The target is epoxyqueuosine reductase QueH from Actinomycetota.

Target sequence: MQFHGDDKNGSGLVPSSRTPLLLHACCGPCSIEPVELLRREGFEPTICWTNPNIQPVAEHDRRLATLRAWAADVAHVDVIVAGDNRSAWETGVAPHGFDRAARCRACYALRLAEACRTARELGFTHISTTLAVSPYQLFETCGDVLAKTAAAYGLTPVWRDFRPYYPEATRTSRDLGMYRQNYCGCRFSAAEAAVERHEARDRRKAEREAAHAAASVAAAR

Starting minibinder: DDDDDEEIFMFFEKYMGGLNPDEQKMAKRILRILHKIKNDDDDDEEEDRKEFAEIFSRMADEGESRSFQEFAEKFVSDFGFKFLKQ

Folding the sequences together gives this model.
Amino acid sequence: MQFHGDDKNGSGLVPSSRTPLLLHACCGPCSIEPVELLRREGFEPTICWTNPNIQPVAEHDRRLATLRAWAADVAHVDVIVAGDNRSAWETGVAPHGFDRAARCRACYALRLAEACRTARELGFTHISTTLAVSPYQLFETCGDVLAKTAAAYGLTPVWRDFRPYYPEATRTSRDLGMYRQNYCGCRFSAAEAAVERHEARDRRKAEREAAHAAASVAAAR
Amino acid sequence: DDDDDEEIFMFFEKYMGGLNPDEQKMAKRILRILHKIKNDDDDDEEEDRKEFAEIFSRMADEGESRSFQEFAEKFVSDFGFKFLKQ
Repeated sequence: MQFHGDDKNGSGLVPSSRTPLLLHACCGPCSIEPVELLRREGFEPTICWTNPNIQPVAEHDRRLATLRAWAADVAHVDVIVAGDNRSAWETGVAPHGFDRAARCRACYALRLAEACRTARELGFTHISTTLAVSPYQLFETCGDVLAKTAAAYGLTPVWRDFRPYYPEATRTSRDLGMYRQNYCGCRFSAAEAAVERHEARDRRKAEREAAHAAASVAAAR
Repeated sequence: DDDDDEEIFMFFEKYMGGLNPDEQKMAKRILRILHKIKNDDDDDEEEDRKEFAEIFSRMADEGESRSFQEFAEKFVSDFGFKFLKQ
């Protein structure tokens, strides 16, 4: 039943024989481009949601609802909600605190291991993640963790650099009216994001004031 | 300048040493922002205060870094009003 609408460019020696792939998703906006690009490569993604890092619970639920609505109404992609082990996050990730490299490595390992476990339980052979699209993620660390967790579960990792598509994902998410978060998910990332936003506003204010002062000097001749 | 603020220096010596190095870096950045908020009364600063308060409250409710939130709350309590009353 997948002859319709997906094979007009001569991809198919076998109609609708796309390779099933489990795609760990960190949010709705981050899934837009990876789903499209993976389909172009001959994969059929099923989204796996497991993000115990997202705090508070209301924020977690809002991000999941946003993803589900987009997946159902726009992308037509199945969503599997896997284990949400917040206790494991608190014992294994939180102690790293503001050591971002160690914290995010542990966080990726927790989430991608659960996604890989889910992939094995459901008979998937390929695994990927939307974490590769966000400039706020540690790209090299995430790729390393995906490779290691996929290998541990006998899965083929599909690691792609989605970062060039982040601006397009941003525009599309705005056009669709999607909720767009302003921090990765955990309380440490919330503090980091708030400080970075304030410091960026300070720099822009200082630049504007310098430009005004220069214009005033030029006007005085 | 901040160096004439003996109370800020004494607060730093009393509480900052209980934080690990990464926490100390973040605390210093937040302290600089909070000090600047006191001196720059524009419309964005009240929203910044609310955001930082929510962040610190979230750490107390959800995490093991209670010392960092207690540090930040005590600093705002002890020095925020002093900076605003001038």

All structures and outcomes here are a model's predictions, and none has been measured in an experiment.

What happens when the binder takes K36V/D44L/F52S/E62R? Its Lys36 rests against the target's Asp202, Asp44 grazes Arg201, Phe52 sits on Ala194 and Val195, and Glu62 lies against Arg187 with a backbone hydrogen bond. The candidate ranks far worse, and the model cannot place it reliably. Losing a hydrophobic ring and putting arginine beside arginine are both plausible causes.

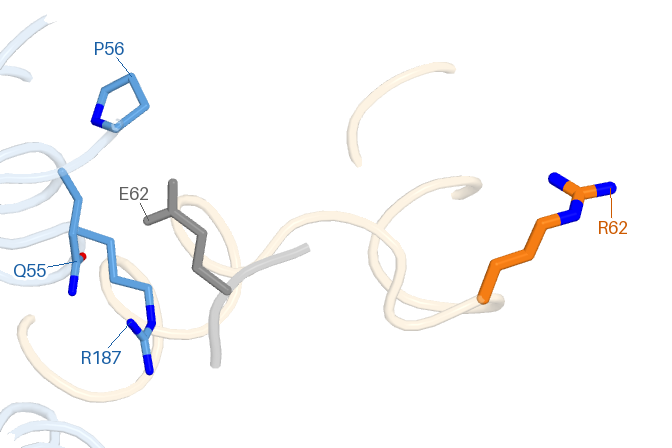
E62R, laid onto the earlier pose near the target's Gln55, Pro56 and Arg187, with the old side chain gray, the new one orange and target residues blue. Each close-up shows one of several predicted models, with close polar atoms joined by dashes; the discussion ignores those that don't recur across predictions.

How does D48E/M59L/E64S compare with the start? The binder's Asp48 hydrogen-bonds to the target's His198 and pairs with Arg201, Met59 covers Phe98, Arg187 and Phe188, and Glu64 skims Glu90 and Arg187. This is a predicted gain and becomes the running best. The longer Glu48 keeps both polar links and also leans on His198, Leu59 holds the two phenylalanines, and Ser64 settles against Phe188. A closer fit at either end of helix 3 may be responsible.

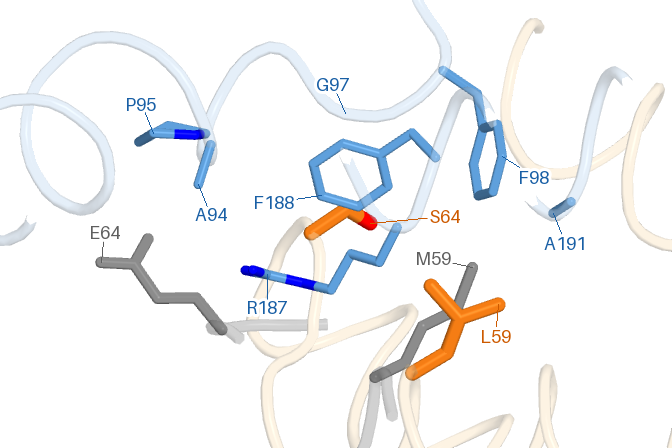
M59L and E64S near the target's Phe98, Arg187 and Phe188.

What about E48N/F52W/S64E? The binder's Glu48 engages the target's His198 and Arg201, Phe52 covers Ala194 and Val195, and Ser64 meets Phe188. The candidate falls far behind in the prediction. Trp52 still reaches the same residues, but Asn48 keeps only a hydrogen bond to Arg201, and Glu64 has no stable partner. The lost salt bridge and the lost contacts with His198 and Phe188 probably contribute.

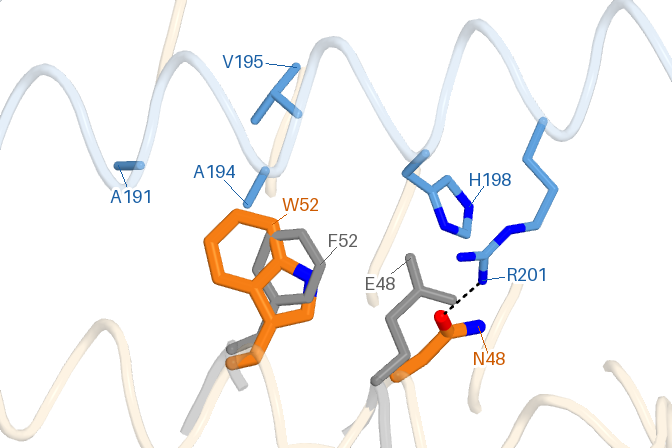
F52W and E48N beside the target's Ala194, Val195, His198 and Arg201.

Does M26F/K36S/E45I change the picture? The binder's Met26 touches the target's Phe98 and Glu192, Lys36 pairs with Asp202, and Glu45 has no lasting contact. The ranking is essentially unchanged, so the running best stays. Phe26 extends to Ala191 and Val195, Ser36 hydrogen-bonds to His198 and Asp202, and Ile45 brushes Arg201. These added contacts bring no net benefit here.

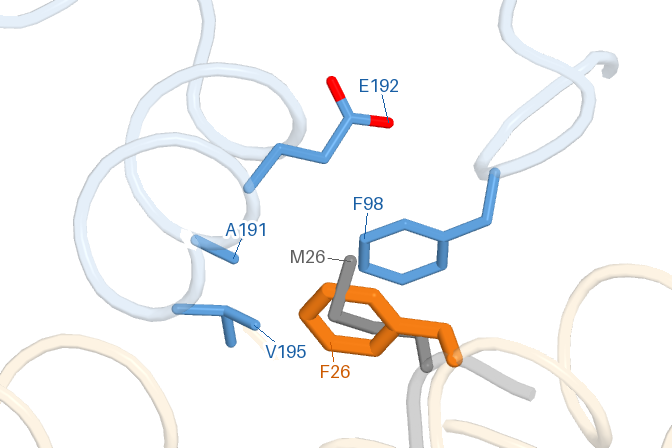
M26F among the target's Phe98, Ala191, Glu192 and Val195.

And if the mutations are D22S/M26F/K36S/Q69E? The binder's Met26 and Lys36 start as before, Gln69 has no steady target partner, and Asp22 lies against the target's Phe98 and Asp99, acid beside acid. This candidate is more likely to bind, by the model, and takes over as the running best. Ser22 hydrogen-bonds to the backbone of Asp99, and Phe26 again spreads across the hydrophobic patch. Since M26F/K36S did not lift the previous candidate, relief of charge repulsion at 22 is an attractive explanation, though Q69E and the retained Glu45 also differ.

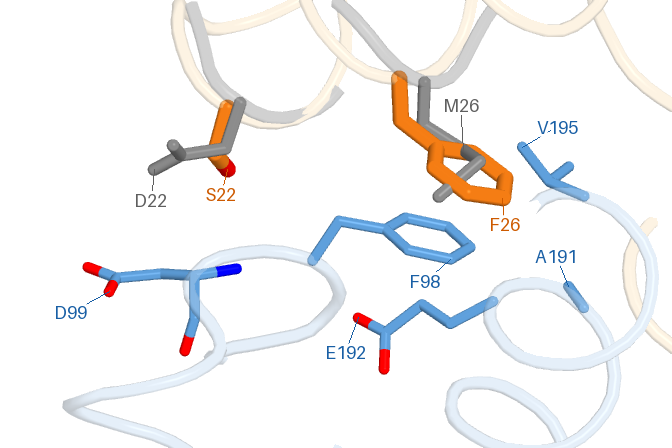
M26F and D22S near the target's Phe98, Asp99 and Val195.

Where does F26W/R29W/F52V land? The binder's Phe26 spans the target's Phe98, Ala191, Glu192 and Val195, Arg29 lies on Val195 and pairs with Glu199, and Phe52 covers Ala194 and Val195. The predicted loss is large, and no trustworthy pose emerges. All three mutations surround Val195, so crowding from the tryptophans, a gap at 52 or the missing charge could each be at fault.

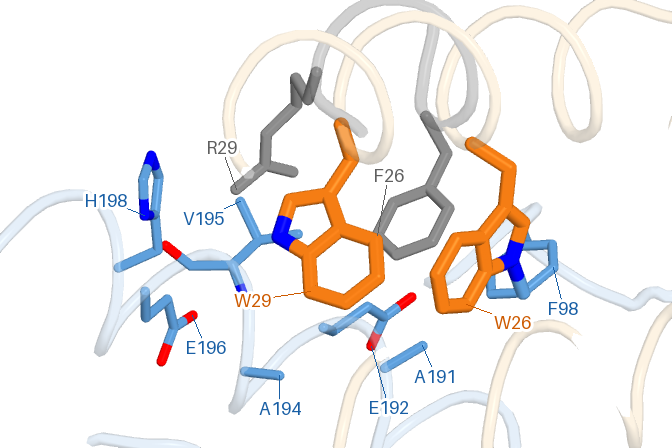
F26W and R29W near the target's Phe98, Ala191 and Val195.

What comes of F26N/D40E/L59E/E62Q? The binder's Phe26 sits on the patch around the target's Phe98, Asp40 pairs with Lys205, Leu59 contacts Arg187 and Phe188, and Glu62 adjoins Arg187. The candidate is much less likely to bind, by the model, which finds no convincing placement. Polar side chains at 26 and 59 are probably poor substitutes for hydrophobic ones beside the target's aromatic rings.

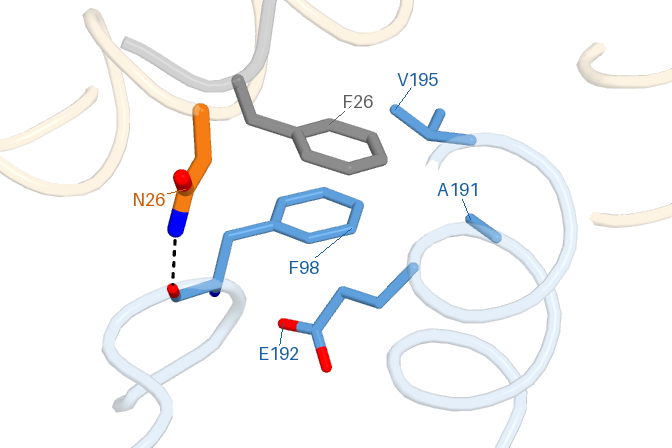
F26N with the target's Phe98, Ala191, Glu192 and Val195.

How does the model judge E51S/F52Y/R58F? The binder's Glu51 forms a salt bridge with the target's Arg197, Phe52 rests on Ala194 and Val195, and Arg58 only skims Gln55, Pro56 and Ala190. It ranks far worse. The binder shifts: Phe58 lands on Phe98, Arg187 and Ala191, and Ser51 bonds to His198, while Tyr52 loses its footing and Glu48 lets go of His198. The new contacts seem to come at the expense of the original arrangement.

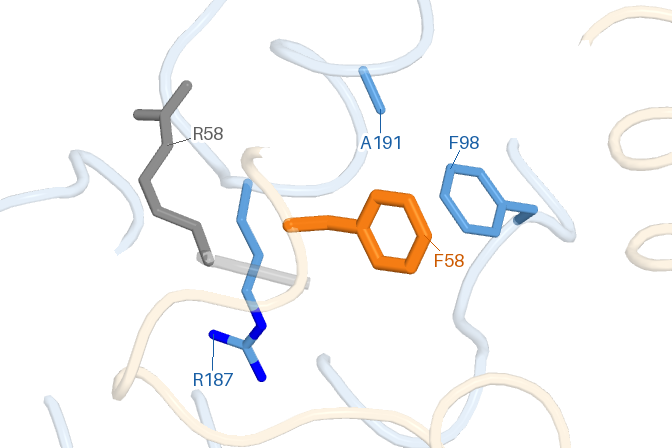
R58F by the target's Phe98, Arg187 and Ala191, with the old binder laid onto the new pose.

What does R29D/E48T/S64R do? The binder's Arg29 holds the target's Val195 and Glu199, Glu48 holds His198 and Arg201, and Ser64 touches Phe188. The candidate is predicted to bind much more weakly. Asp29 now faces Glu199 with the same charge, Thr48 touches His198 without either polar link, and Arg64 finds no regular partner. Salt bridges appear elsewhere, but apparently cannot make up for this.

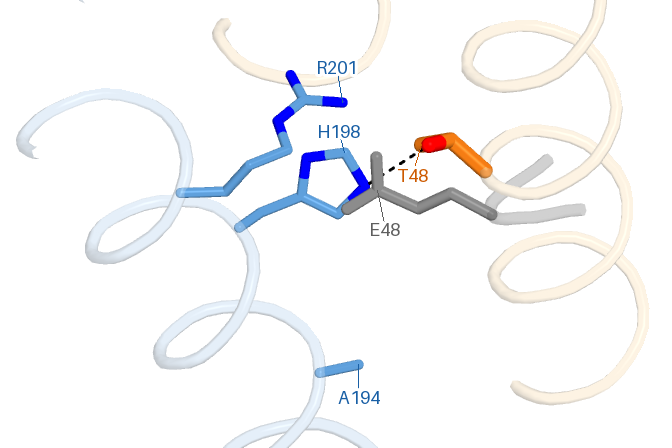
E48T near the target's Ala194, His198 and Arg201.

How do the hydrophobic positions respond to F26Y/F52I/F56L? The binder's Phe26 covers the target's Phe98-to-Val195 patch, Phe52 sits on Ala194 and Val195, and Phe56 makes no consistent target contact. The result is a predicted loss. Tyr26 keeps most of its packing and adds a hydrogen bond to the Ala191 backbone, but Ile52 merely grazes His198. The vacated spot at 52 is a likely cost, and Leu56 might also alter the binder's own core.

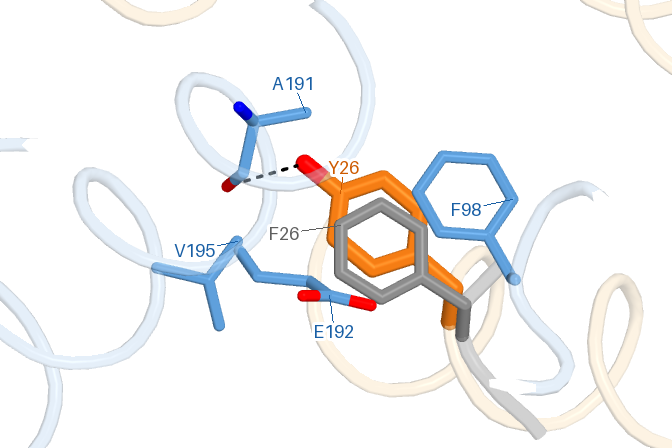
F26Y among the target's Phe98, Ala191, Glu192 and Val195.

What follows from R29Q/I33L/I37E/E51H? The binder's Arg29 and Glu51 pair with the target's Glu199 and Arg197, Ile33 lies on Val195 and His198, and Ile37 touches His198. This candidate comes out far behind in the prediction, with no dependable pose. Giving up the charge pairs while replacing a hydrophobic neighbor of His198 with an acid may be too much at once.

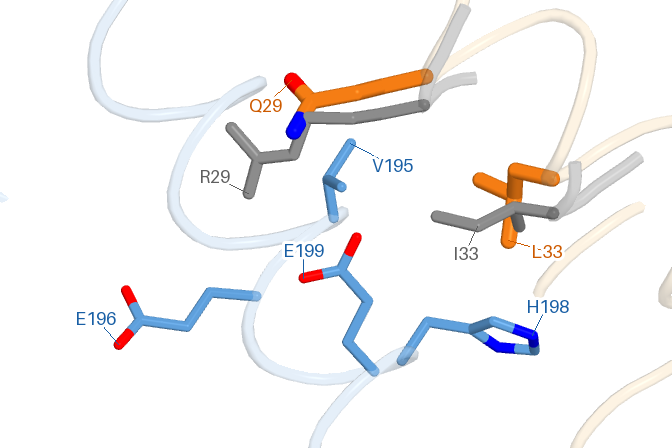
I33L and R29Q near the target's Val195, His198 and Glu199.

How about D40E/E45F/E48D/F52L? The binder's Asp40 pairs with the target's Lys205, Glu45 and Glu48 pair with Arg201, Glu48 also bonds to His198, and Phe52 covers Ala194 and Val195. The prediction is about level, and the running best is kept. Glu40 and Asp48 preserve their salt bridges, Phe45 lies against His198 and Arg201, and Leu52 just reaches the old partners of Phe52. New packing at 45 may offset thinner packing at 52.

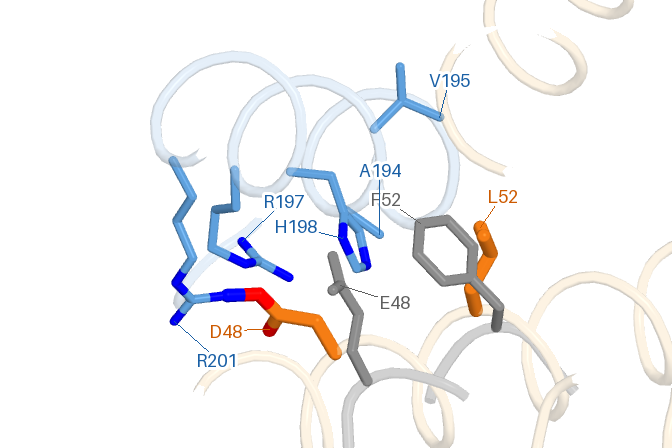
E48D and F52L by the target's Ala194, Val195, His198 and Arg201.

Where does F26M/E45Y/E51Y/F52V stand? The binder's Phe26 and Phe52 flank the target's Val195, while Glu45 and Glu51 pair with Arg201 and Arg197. It ranks worse. Met26 retreats to Phe98 and Glu192, Val52 loses steady contact, and the tyrosines rest on Arg201 and Ala194 without the salt bridges. Rings at these outer positions do not seem to compensate for the central packing and charge pairs given up.

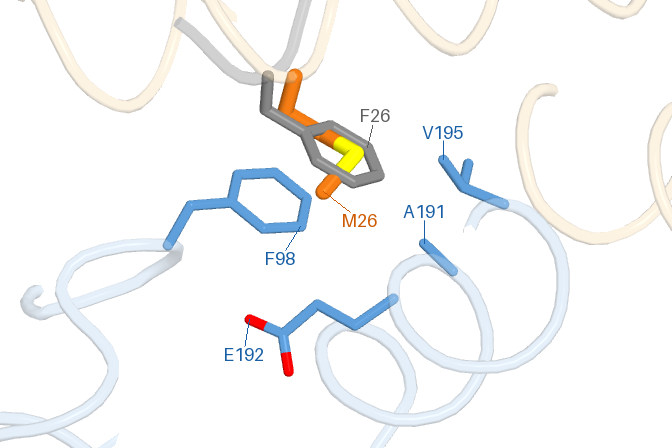
F26M beside the target's Phe98, Ala191, Glu192 and Val195.

What is the effect of L34Y/I37M/E62G? The binder's Leu34 has no stable target contact, Ile37 touches the target's His198, and Glu62 lies against Arg187 with a backbone hydrogen bond. The candidate is predicted to bind more tightly and is the new running best. Tyr34 still lacks a partner, Met37 stays on His198, and Gly62 keeps the backbone bond, while nearby Ser64 gains Pro95. Glycine may let the loop settle better, but the contacts do not clearly explain the gain.

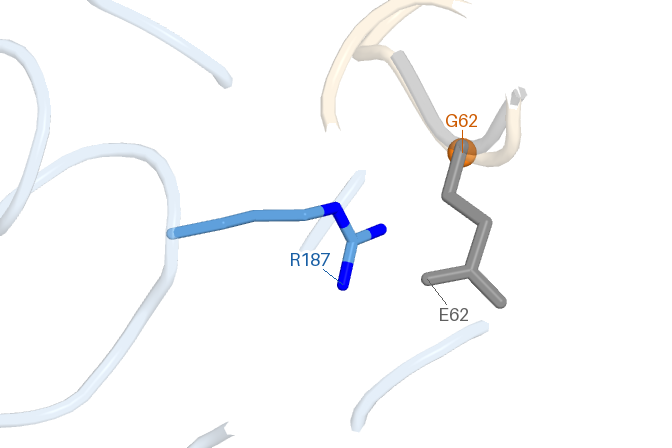
E62G next to the target's Arg187.

How does F26W/I33V/E48A/I55W fare? The binder's Phe26 covers the target's Phe98, Ala191 and Val195, Ile33 meets Val195 and His198, Glu48 holds His198 and Arg201, and Ile55 sits on Ala191. A large predicted loss follows. Val33 keeps its partners, but Trp26 trades Ala191 for Glu192, and Ala48 and Trp55 have no steady contacts. Ser22 and Phe52 also lose contacts, suggesting that the bulky rings disturb the fit just as the acid at 48 is removed.

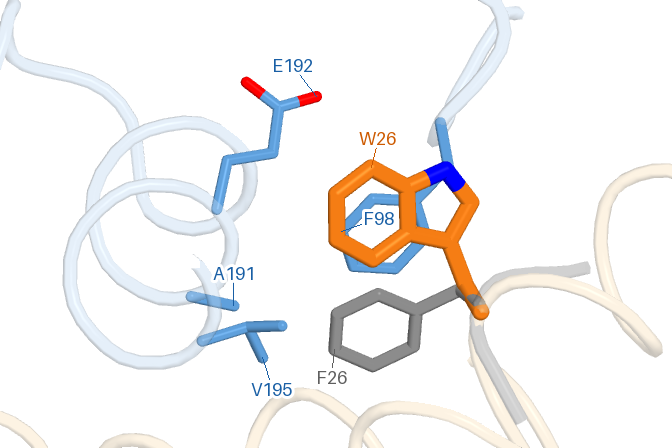
F26W with the target's Phe98, Ala191, Glu192 and Val195.

What does the model make of D3E/I33V/Q86N? The binder's Asp3 and Gln86 have no lasting target contacts, and Ile33 touches the target's Val195 and His198. The candidate ranks about the same and is not carried forward. The end residues remain uninvolved, and Val33 keeps only His198. Valine thus seems tolerable here, which points to the other mutations in the previous candidate's loss.

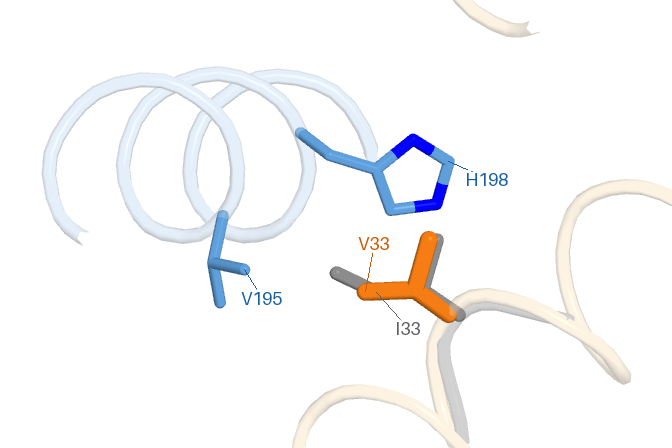
I33V beside the target's Val195 and His198.

And S22N/R29N/S64M? The binder's Ser22 touches the target's Phe98 and bonds to the Asp99 backbone, Arg29 holds Val195 and Glu199, and Ser64 nestles against Pro95 and Phe188. By the model, this candidate is far less likely to bind. Both asparagines stay in contact, but the backbone bond and the salt bridge disappear, while Met64 reaches Gly97, Phe98 and Phe188. The wider packing apparently does not replace the polar links.

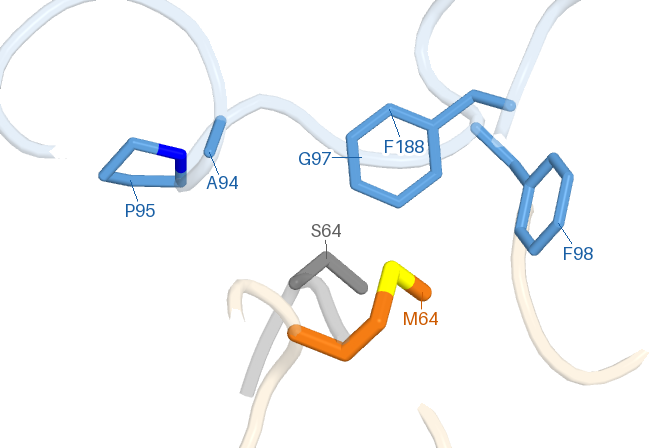
S64M near the target's Pro95, Gly97, Phe98 and Phe188.

What happens with S22N/R29K/I30L/D40E? The binder's Ser22 bonds to the target's Asp99 backbone, Arg29 pairs with Glu199, Ile30 brushes Val195, and Asp40 pairs with Arg201 and Lys205. The candidate comes out behind in the prediction. Asn22 again lacks the backbone bond, Leu30 has no firm contact, and Glu40 keeps only Lys205. Lys29 touches Val195 but misses Glu199, so positive charge alone may not reproduce arginine's reach and geometry.

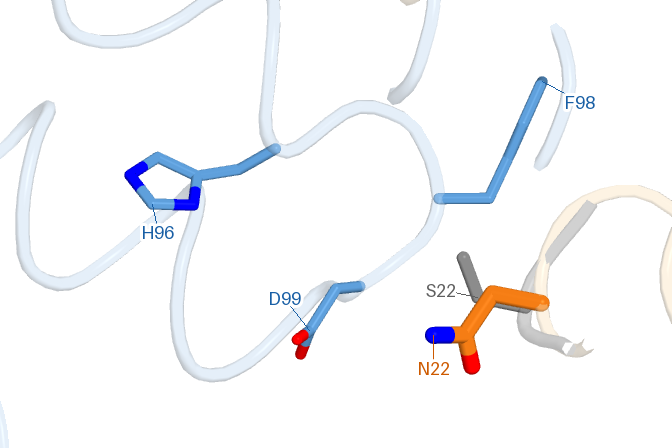
S22N by the target's His96, Phe98 and Asp99.

The best design overall is the candidate that adds L34Y/I37M/E62G to the earlier D48E/M59L/E64S and D22S/M26F/K36S/Q69E. It ranks far better than the start, and the model is confident in its interface.

Final sequence: DDDDDEEIFMFFEKYMGGLNPSEQKFAKRILRIYHSMKNDDDDDEEEERKEFAEIFSRLADGGSSRSFEEFAEKFVSDFGFKFLKQ

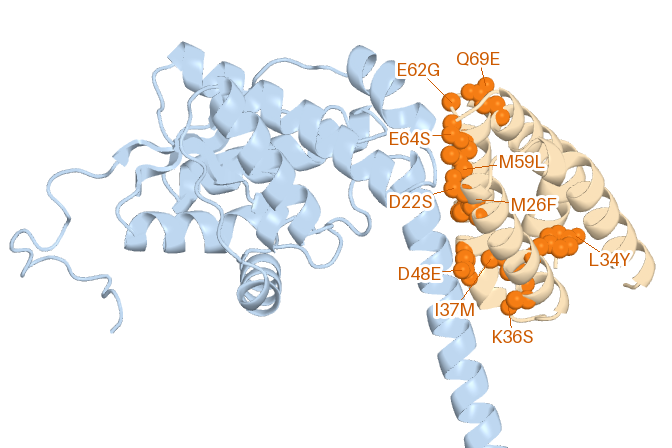
The final complex, with the target pale blue, the binder pale orange and side chains that differ from the start as orange spheres.

The predictions favor a well-fitted hydrophobic center, though mutations always came in groups and each preference is an inference. The binder's Phe26, Ile33, Phe52, Ile55, Leu59 and Phe68 cover the target's Phe98, Phe188, Ala191, Ala194 and Val195. Phenylalanine looks best suited at 26 and 52. Leucine at 52 held level in a candidate that also added Phe45, and every other replacement there accompanied a loss. Valine appears acceptable at 33.

Around that center, the model favors matched charges: arginine at binder position 29 for the target's Glu199, an acid at 48 for His198 and Arg201, and acids at 40 and 51 for Lys205 and Arg197. Small residues appear to suit the edges, with Ser22 bonding to the target's Asp99 backbone, Gly62 to Arg187, and Ser64 tucked against Phe188.

The predictions argue against acids facing the target's Asp99 or Glu199, against losing the binder's Arg29 or its acid at 48, against strongly polar side chains at 26, 52 or 59, and against tryptophan in the center of the interface.